Target, a histidine kinase from Gammaproteobacteria (possibly a single domain): MTEQTPILADQLHQWLQNAGIEYYVCSHCNGLHLTDLQSLNGVVESRLFLEDWGLLLSTEFVVRPTALLPLAAELGRLNASYPTLKQFLDIVDDAMPQLVAGATILTGAGMSEQQFELFVVTARDLMMRLAQELEQLDYLLPEEGETSRPNRQFH

Starting binder, an 88-residue minibinder: PPKKLVLTVTFTFKPGKDPDDDVDYTIYVYKFDEPDENGYNYEAHLKDNKGTELVVLMTLEQFKQFLEADDKGYDALMLFVIKQYRRQ

The predicted pose of the binder on its target:
Amino acid sequence: MTEQTPILADQLHQWLQNAGIEYYVCSHCNGLHLTDLQSLNGVVESRLFLEDWGLLLSTEFVVRPTALLPLAAELGRLNASYPTLKQFLDIVDDAMPQLVAGATILTGAGMSEQQFELFVVTARDLMMRLAQELEQLDYLLPEEGETSRPNRQFH
Amino acid sequence: PPKKLVLTVTFTFKPGKDPDDDVDYTIYVYKFDEPDENGYNYEAHLKDNKGTELVVLMTLEQFKQFLEADDKGYDALMLFVIKQYRRQ
Repeated sequence: MTEQTPILADQLHQWLQNAGIEYYVCSHCNGLHLTDLQSLNGVVESRLFLEDWGLLLSTEFVVRPTALLPLAAELGRLNASYPTLKQFLDIVDDAMPQLVAGATILTGAGMSEQQFELFVVTARDLMMRLAQELEQLDYLLPEEGETSRPNRQFH
Repeated sequence: PPKKLVLTVTFTFKPGKDPDDDVDYTIYVYKFDEPDENGYNYEAHLKDNKGTELVVLMTLEQFKQFLEADDKGYDALMLFVIKQYRRQ
């Protein structure tokens, strides 16, 4: 059993590599992009962040606008079904609507490599299960948008 | 009572193969005789078969944007309505 130590950014790189988790960095953010999750249909970004309080794994799903109301009605059930994920809808004027799912762990008392691997692998697997459920519900925006036209009646 | 129903729009979201999961949306648009103090002259009532109701207000220009979104398809229309609702 290794001693618990404070987490440094260089440690995240080594620990992800040791866990066999594919990732990359980009020039626009300070997160580590998880390749496996970002390859899933409907996922915009999936990133691991080192924050002052701990670790955040955040995955962003693009939601069909017509699915927003049923998804909002189901958020309580979805959060209960994935109790280590926090899920919310993010609707902003200049973007397609998103479901954001976050997994967090506090690291103020330190963290071992084994604890890190358990956290990140478990969170990734839960995010994959969530992505699968959203795909089965047809809540995710398809890559090629096909949209039926509403029936319109003027009076 | 000064409002008049001027447009009804209907569409169905079919999320899977089970028709019990289908969501039937209806939007009723009413026009007022005169705009209110903020310029709103139209009112859209979004209803579905699951018990959801939303009411949004629109200016004439926003009603034209509503019609443009409707022309693009029901995802564009729903996005317009939801964003309009959040602004109010």

The binder's first strand pairs with the target's Asn151–His155 segment, and its first helix presents acidic side chains to target Arg152. Its second helix lies across target Arg64–Leu68 and reaches the loop from Ile91 to Pro97. All structures here are modeled, so every effect on binding is a prediction rather than a measurement. Substitutions always refer to the binder, and each variant is built on and compared with the incumbent, the best design so far.

## Variant 1

Leu7Tyr/Thr10Ser/Phe13Tyr/Gly73Thr ranks lower than the starting design. Binder Phe13 rests among target Arg64, Thr66, Ala67, Pro70 and Tyr139. In the shifted pose, Tyr13 leaves this patch and hydrogen-bonds to the backbone of target Pro142 and Gly145. Positions 7 and 10 keep their contacts, while Thr73 makes no steady ones. Losing the aromatic packing may be the cost, though no substitution is isolated.

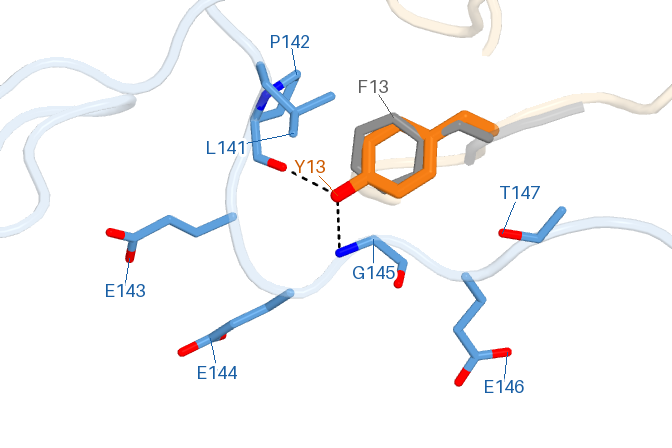
Phe13Tyr near target Leu141–Thr147, with the old binder laid onto the new pose; the old side chain is gray, the new one orange and target residues blue. In every panel, a dashed line is a polar contact in that particular model; the text goes by what most predictions agree on, which may be fewer bonds.

## Variant 2

Val6Ile/Asp71Glu ranks level with the incumbent. Binder position 6 bonds to target His155 through its backbone, which isoleucine preserves. The longer Glu71 forms salt bridges with both target Arg149 and Arg152, but binder Leu67 and Asp70 lose contacts with Arg152, so gains and losses may cancel.

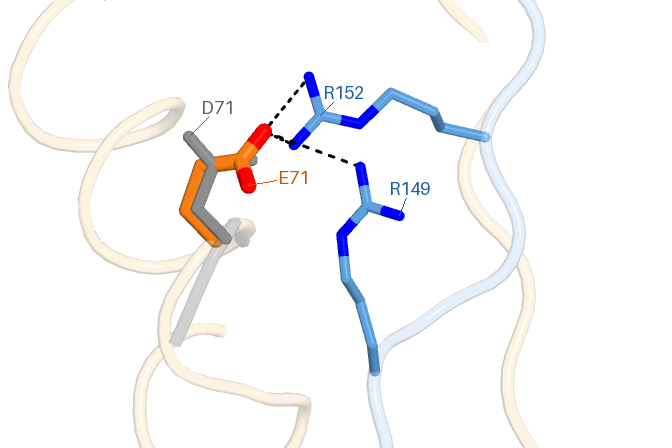
Asp71Glu with target Arg149 and Arg152.

## Variant 3

Tyr25Phe/Leu67Glu/Ile82Met/Lys83Glu is predicted to diminish binding sharply. No reliable pose emerges, so only the old contacts offer clues. Phe25 lacks the hydroxyl that bonds to the backbone of target Thr66, and Met82 replaces the branched side chain against target Leu68. Glu83 would bring negative charge to target Asp93 and the backbone carbonyls that lysine engages.

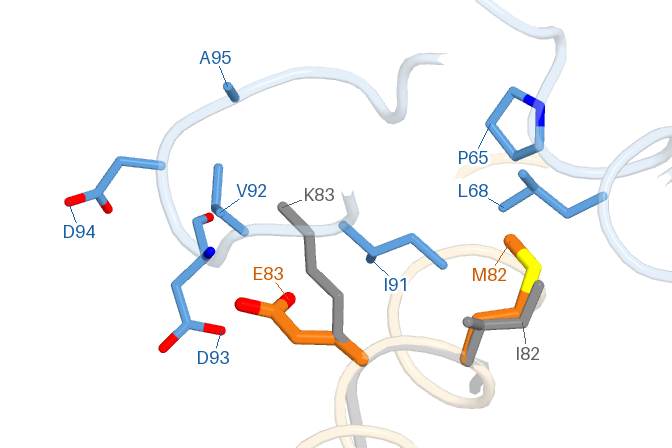
Lys83Glu and Ile82Met near target Leu68 and Ile91–Ala95, with the variant laid onto the earlier design's pose.

## Variant 4

Val6Thr/Thr10Lys/Pro15Ile/Arg87Asn leaves predicted binding essentially unchanged. Binder positions 6 and 10 keep their backbone bonds to target His155 and Asn151, suggesting that strand pairing tolerates varied side chains there. Ile15 adds packing against target Pro70, Leu137 and Tyr139, without a net benefit in this combination.

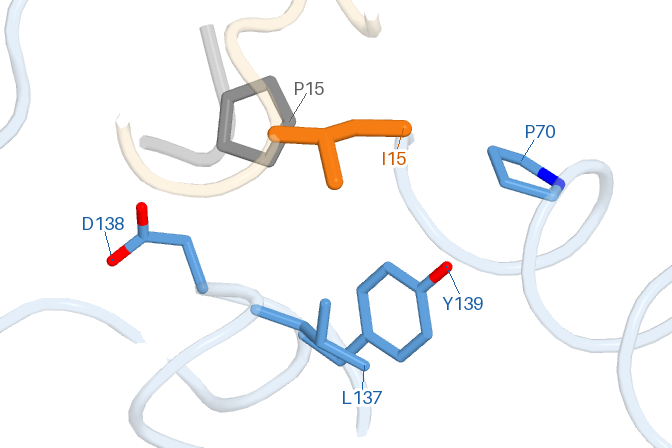
Pro15Ile with target Pro70, Leu137, Asp138 and Tyr139.

## Variant 5

Arg87Asn on its own ranks alongside the incumbent. Both side chains only graze target Asp93, so removing the positive charge apparently sacrifices little.

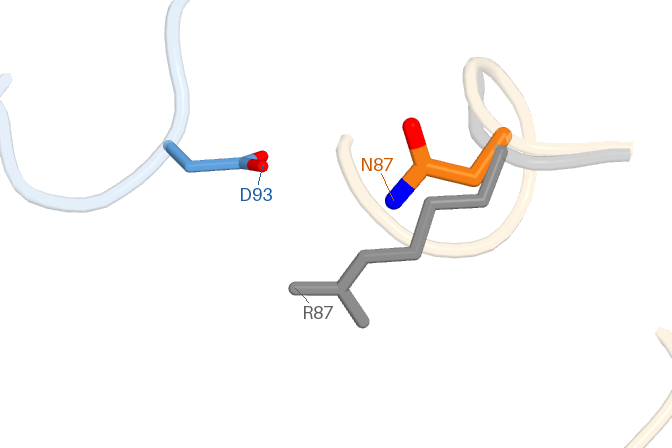
Arg87Asn beside target Asp93.

## Variant 6

With Leu67Glu, the ranking holds steady. The backbone hydrogen bond from this first-helix position to target Arg152 disappears, and the glutamate finds no lasting partner. This substitution alone therefore does not account for the result of variant 3.

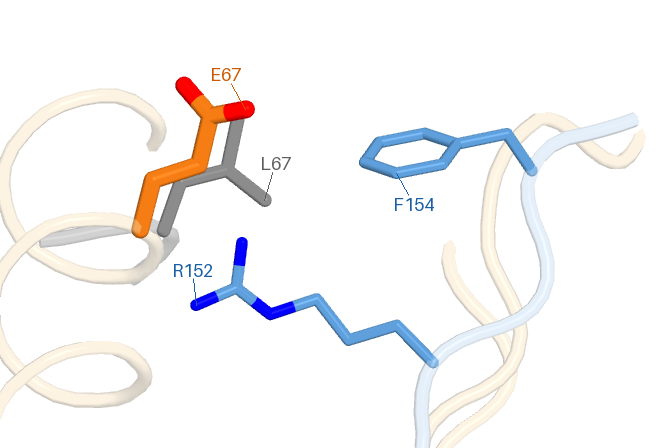
Leu67Glu near target Arg152 and Phe154.

## Variant 7

His45Glu/Asp70Ser ranks higher and becomes the incumbent. Binder position 45 has no steady target contact in either form. Ser70 exchanges a salt bridge with target Arg152 for a hydrogen bond, while binder Val9 gains packing on Arg152 and Leu67 on target Phe154. The smaller serine may let this region settle more closely, but an indirect contribution from Glu45 remains possible.

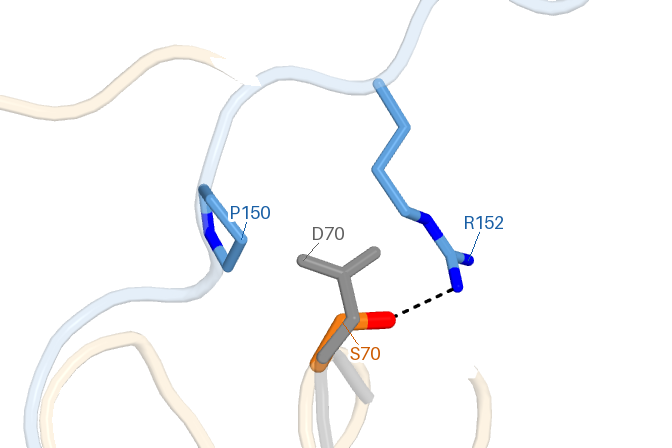
Asp70Ser with target Pro150 and Arg152.

## Variant 8

Tyr74Gln is predicted to boost binding and is carried forward. At the start of the second helix, glutamine keeps the backbone pairing with target Ser148 but gives up the tyrosine's contacts with target Thr147 and Pro150. Binder Leu77 now packs against Pro150. Since this is the only substitution, a slimmer polar side chain appears to suit the spot better than a ring.

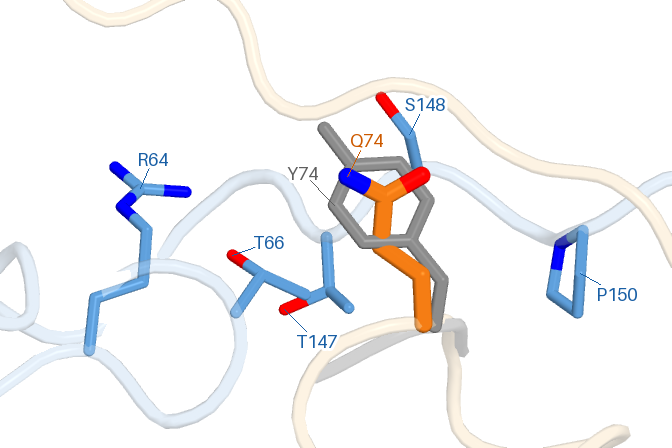
Tyr74Gln among target Arg64, Thr66, Thr147, Ser148 and Pro150.

## Variant 9

Thr52Ile/Lys83Leu has no clear effect on predicted binding. Ile52 gains a hydrophobic contact with target Leu69, while Leu83 loses the lysine's hydrogen bonds to the backbone of target Val92, Asp93 and Ala95. Either the effects offset each other or both are small.

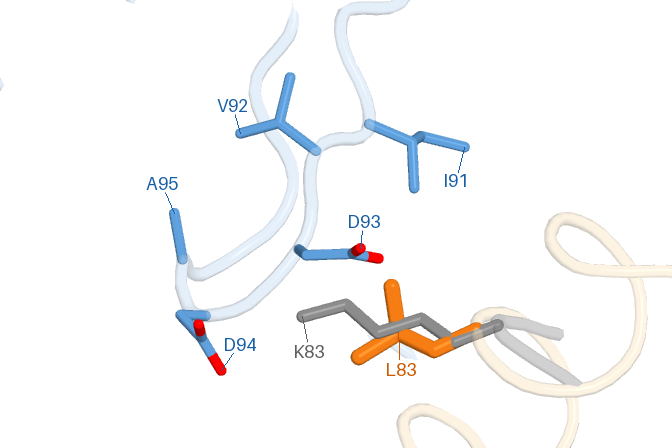
Lys83Leu beside target Ile91–Ala95.

## Variant 10

Phe13Tyr/Leu79Thr ranks far lower. Tyr13 bonds to the backbone of target Asp138 but no longer packs on Pro70 or Tyr139. The shorter, more polar Thr79 largely vacates the hydrophobic patch of target Pro65, Met96 and Pro97, and binder Asp75 loses its salt bridge to target Arg64. Both substitutions remove packing, and either could be responsible.

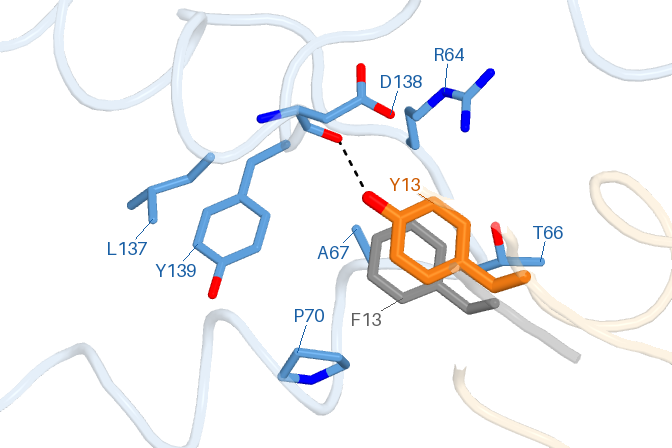
Phe13Tyr among target Arg64, Thr66, Ala67, Pro70 and Leu137–Tyr139.

## Variant 11

For Pro15Phe/Ser70Val/Gly73Asp/Asp75Glu, the prediction is greatly diminished binding. Val70 cannot hydrogen-bond to target Arg152 as serine does, and Asp73 places a charged side chain against target Thr147, where glycine has none. Phe15 makes only glancing contact, and Glu75 retains the aspartate's bonds to target Arg64 and Thr66. Positions 70 and 73 are plausible causes, although the contacts hardly explain so large a drop.

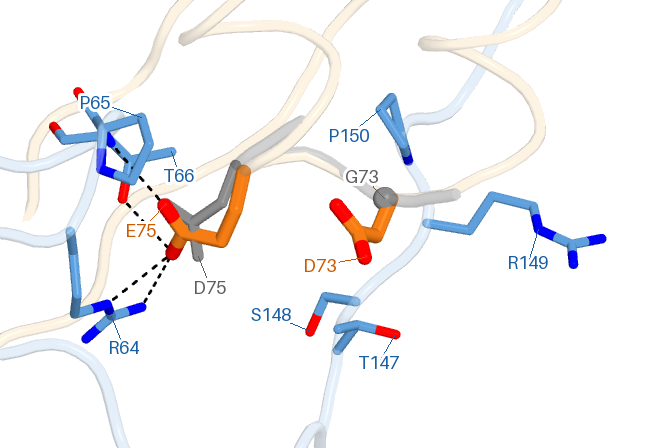
Asp75Glu and Gly73Asp with target Arg64–Thr66 and Thr147–Pro150.

## Variant 12

Asp20Ala/Leu60Asp/Asp75Glu/Arg86Leu ranks higher, and all four substitutions pass into the incumbent. Glu75 keeps the salt bridge to target Arg64 and the hydrogen bonds to Thr66 while extending its packing, so it is unlikely to explain variant 11 by itself. Leu86 loses a bond to the backbone of target Ile91 but still packs against that hydrophobic residue. Binder positions 20 and 60 make no steady target contact, and the gain cannot be assigned to any one change.

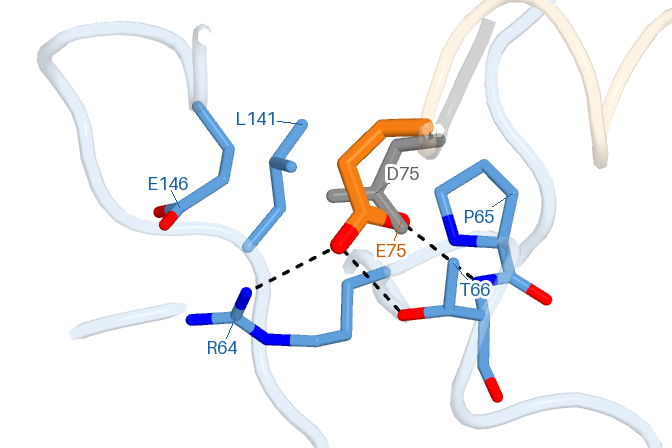
Asp75Glu with target Arg64, Pro65, Thr66, Leu141 and Glu146.

## Variant 13

Phe11Met/Phe13Met/Glu75Lys/Leu77Phe ranks much lower. The complex has no dependable pose. Lys75 would put positive charge where target Arg64 meets a carboxylate, making repulsion a plausible cause. The methionines also remove rings that pack on target Thr66 and its surroundings, and Phe77 adds bulk beside target Pro150.

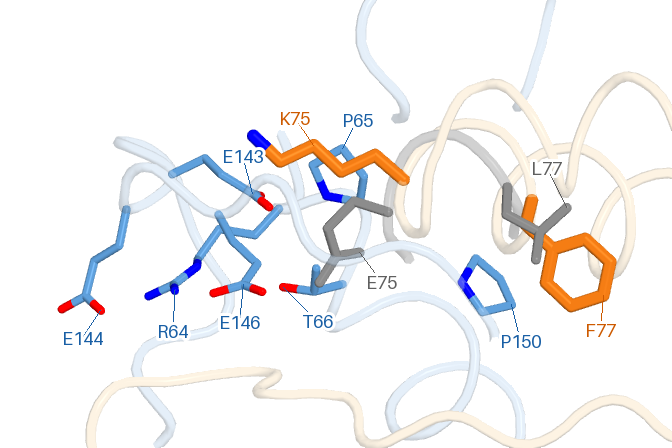
Glu75Lys and Leu77Phe near target Arg64–Thr66, Glu146 and Pro150.

## Variant 14

Phe11Leu/Pro15Lys is predicted to boost binding, and the pair is retained. Leu11 stays on target Pro150 while releasing Thr66. Where proline scarcely reaches the target, Lys15 forms a salt bridge with target Glu74 and a hydrogen bond with Tyr139. Neighboring binder Gly16 gains backbone bonds to target Leu137 and Asp138. This polar network may supply what isoleucine and phenylalanine at position 15 cannot, though Leu11 may also contribute.

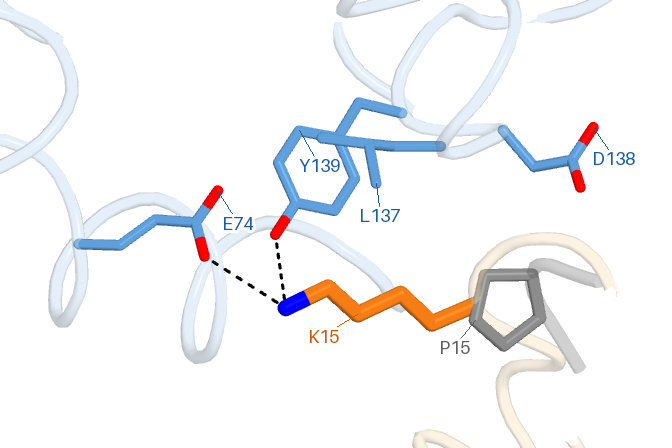
Pro15Lys with target Glu74, Leu137, Asp138 and Tyr139.

## Variant 15

Leu54Gly/Asp71Asn/Gln74Trp/Glu75Leu ranks far below the incumbent. The pose shifts as Asn71 and Leu75 lose the salt bridges to target Arg152 and Arg64, respectively, and Gly54 gives up packing on target Leu69. Trp74 touches more of the target but loses the backbone pairing with Ser148. The result is consistent with a need for the two carboxylates and with the disadvantage of a ring at binder position 74, without separating them.

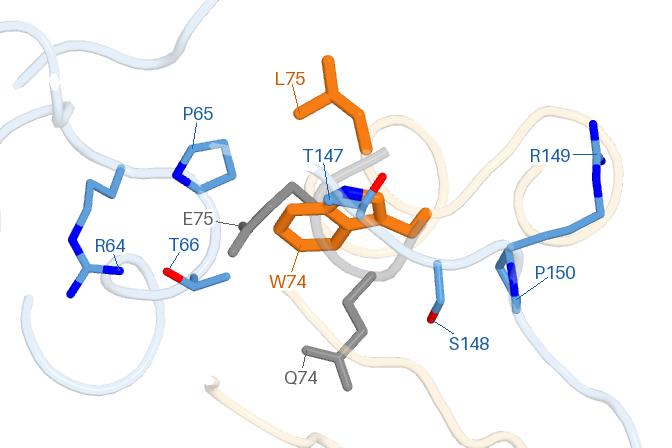
Gln74Trp and Glu75Leu with target Arg64–Thr66 and Thr147–Pro150.

## Variant 16

Val6Ile/Val9Ile makes no appreciable difference to the ranking. Ile6 maintains the backbone pairing with target His155, and Ile9 packs on target Pro150 and Arg152 as valine does. The added methyl groups seem to be accommodated without benefit.

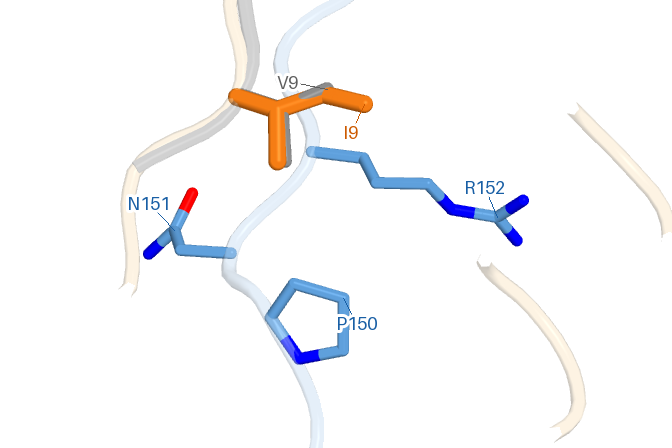
Val9Ile with target Pro150, Asn151 and Arg152.

## The resulting design

The best design overall is variant 14, which also carries the substitutions of variants 7, 8 and 12. It ranks far higher than the starting binder, and its interface is predicted with confidence.

Final binder: PPKKLVLTVTLTFKKGKDPADDVDYTIYVYKFDEPDENGYNYEAELKDNKGTELVVLMTDEQFKQFLEASDKGQEALMLFVIKQYLRQ

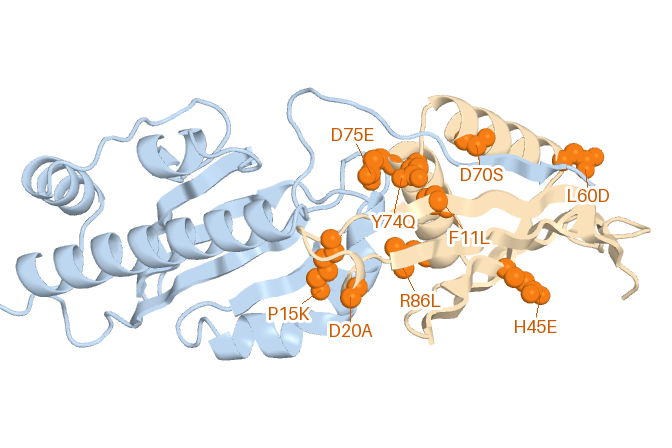
The final complex, with the target pale blue, the binder pale orange and side chains that differ from the start shown as orange spheres.

The predictions favor a binder strand that pairs with target Asn151–His155 through positions 6, 8 and 10, with latitude in the side chains at 6 and 10. Hydrophobic binder residues at 9, 11 and 77 cover target Pro150. Phe13 sits among target Thr66, Ala67, Pro70 and Tyr139, and Leu79 against target Pro65, Met96 and Pro97.

The favored polar pattern is a carboxylate at binder position 71 for target Arg152, another at 75 for target Arg64 and Thr66, and a lysine at 15 for target Glu74. A small hydrogen-bonding serine at binder position 70 and a glutamine at 74 complete it.

The predictions disfavor a bulky aromatic at binder position 74, where the evidence includes a single substitution. From combined substitutions, they also caution against replacing Phe13, shortening Leu79, adding a side chain at Gly73, placing an acid at 83, or removing the negative charge at 71 or 75.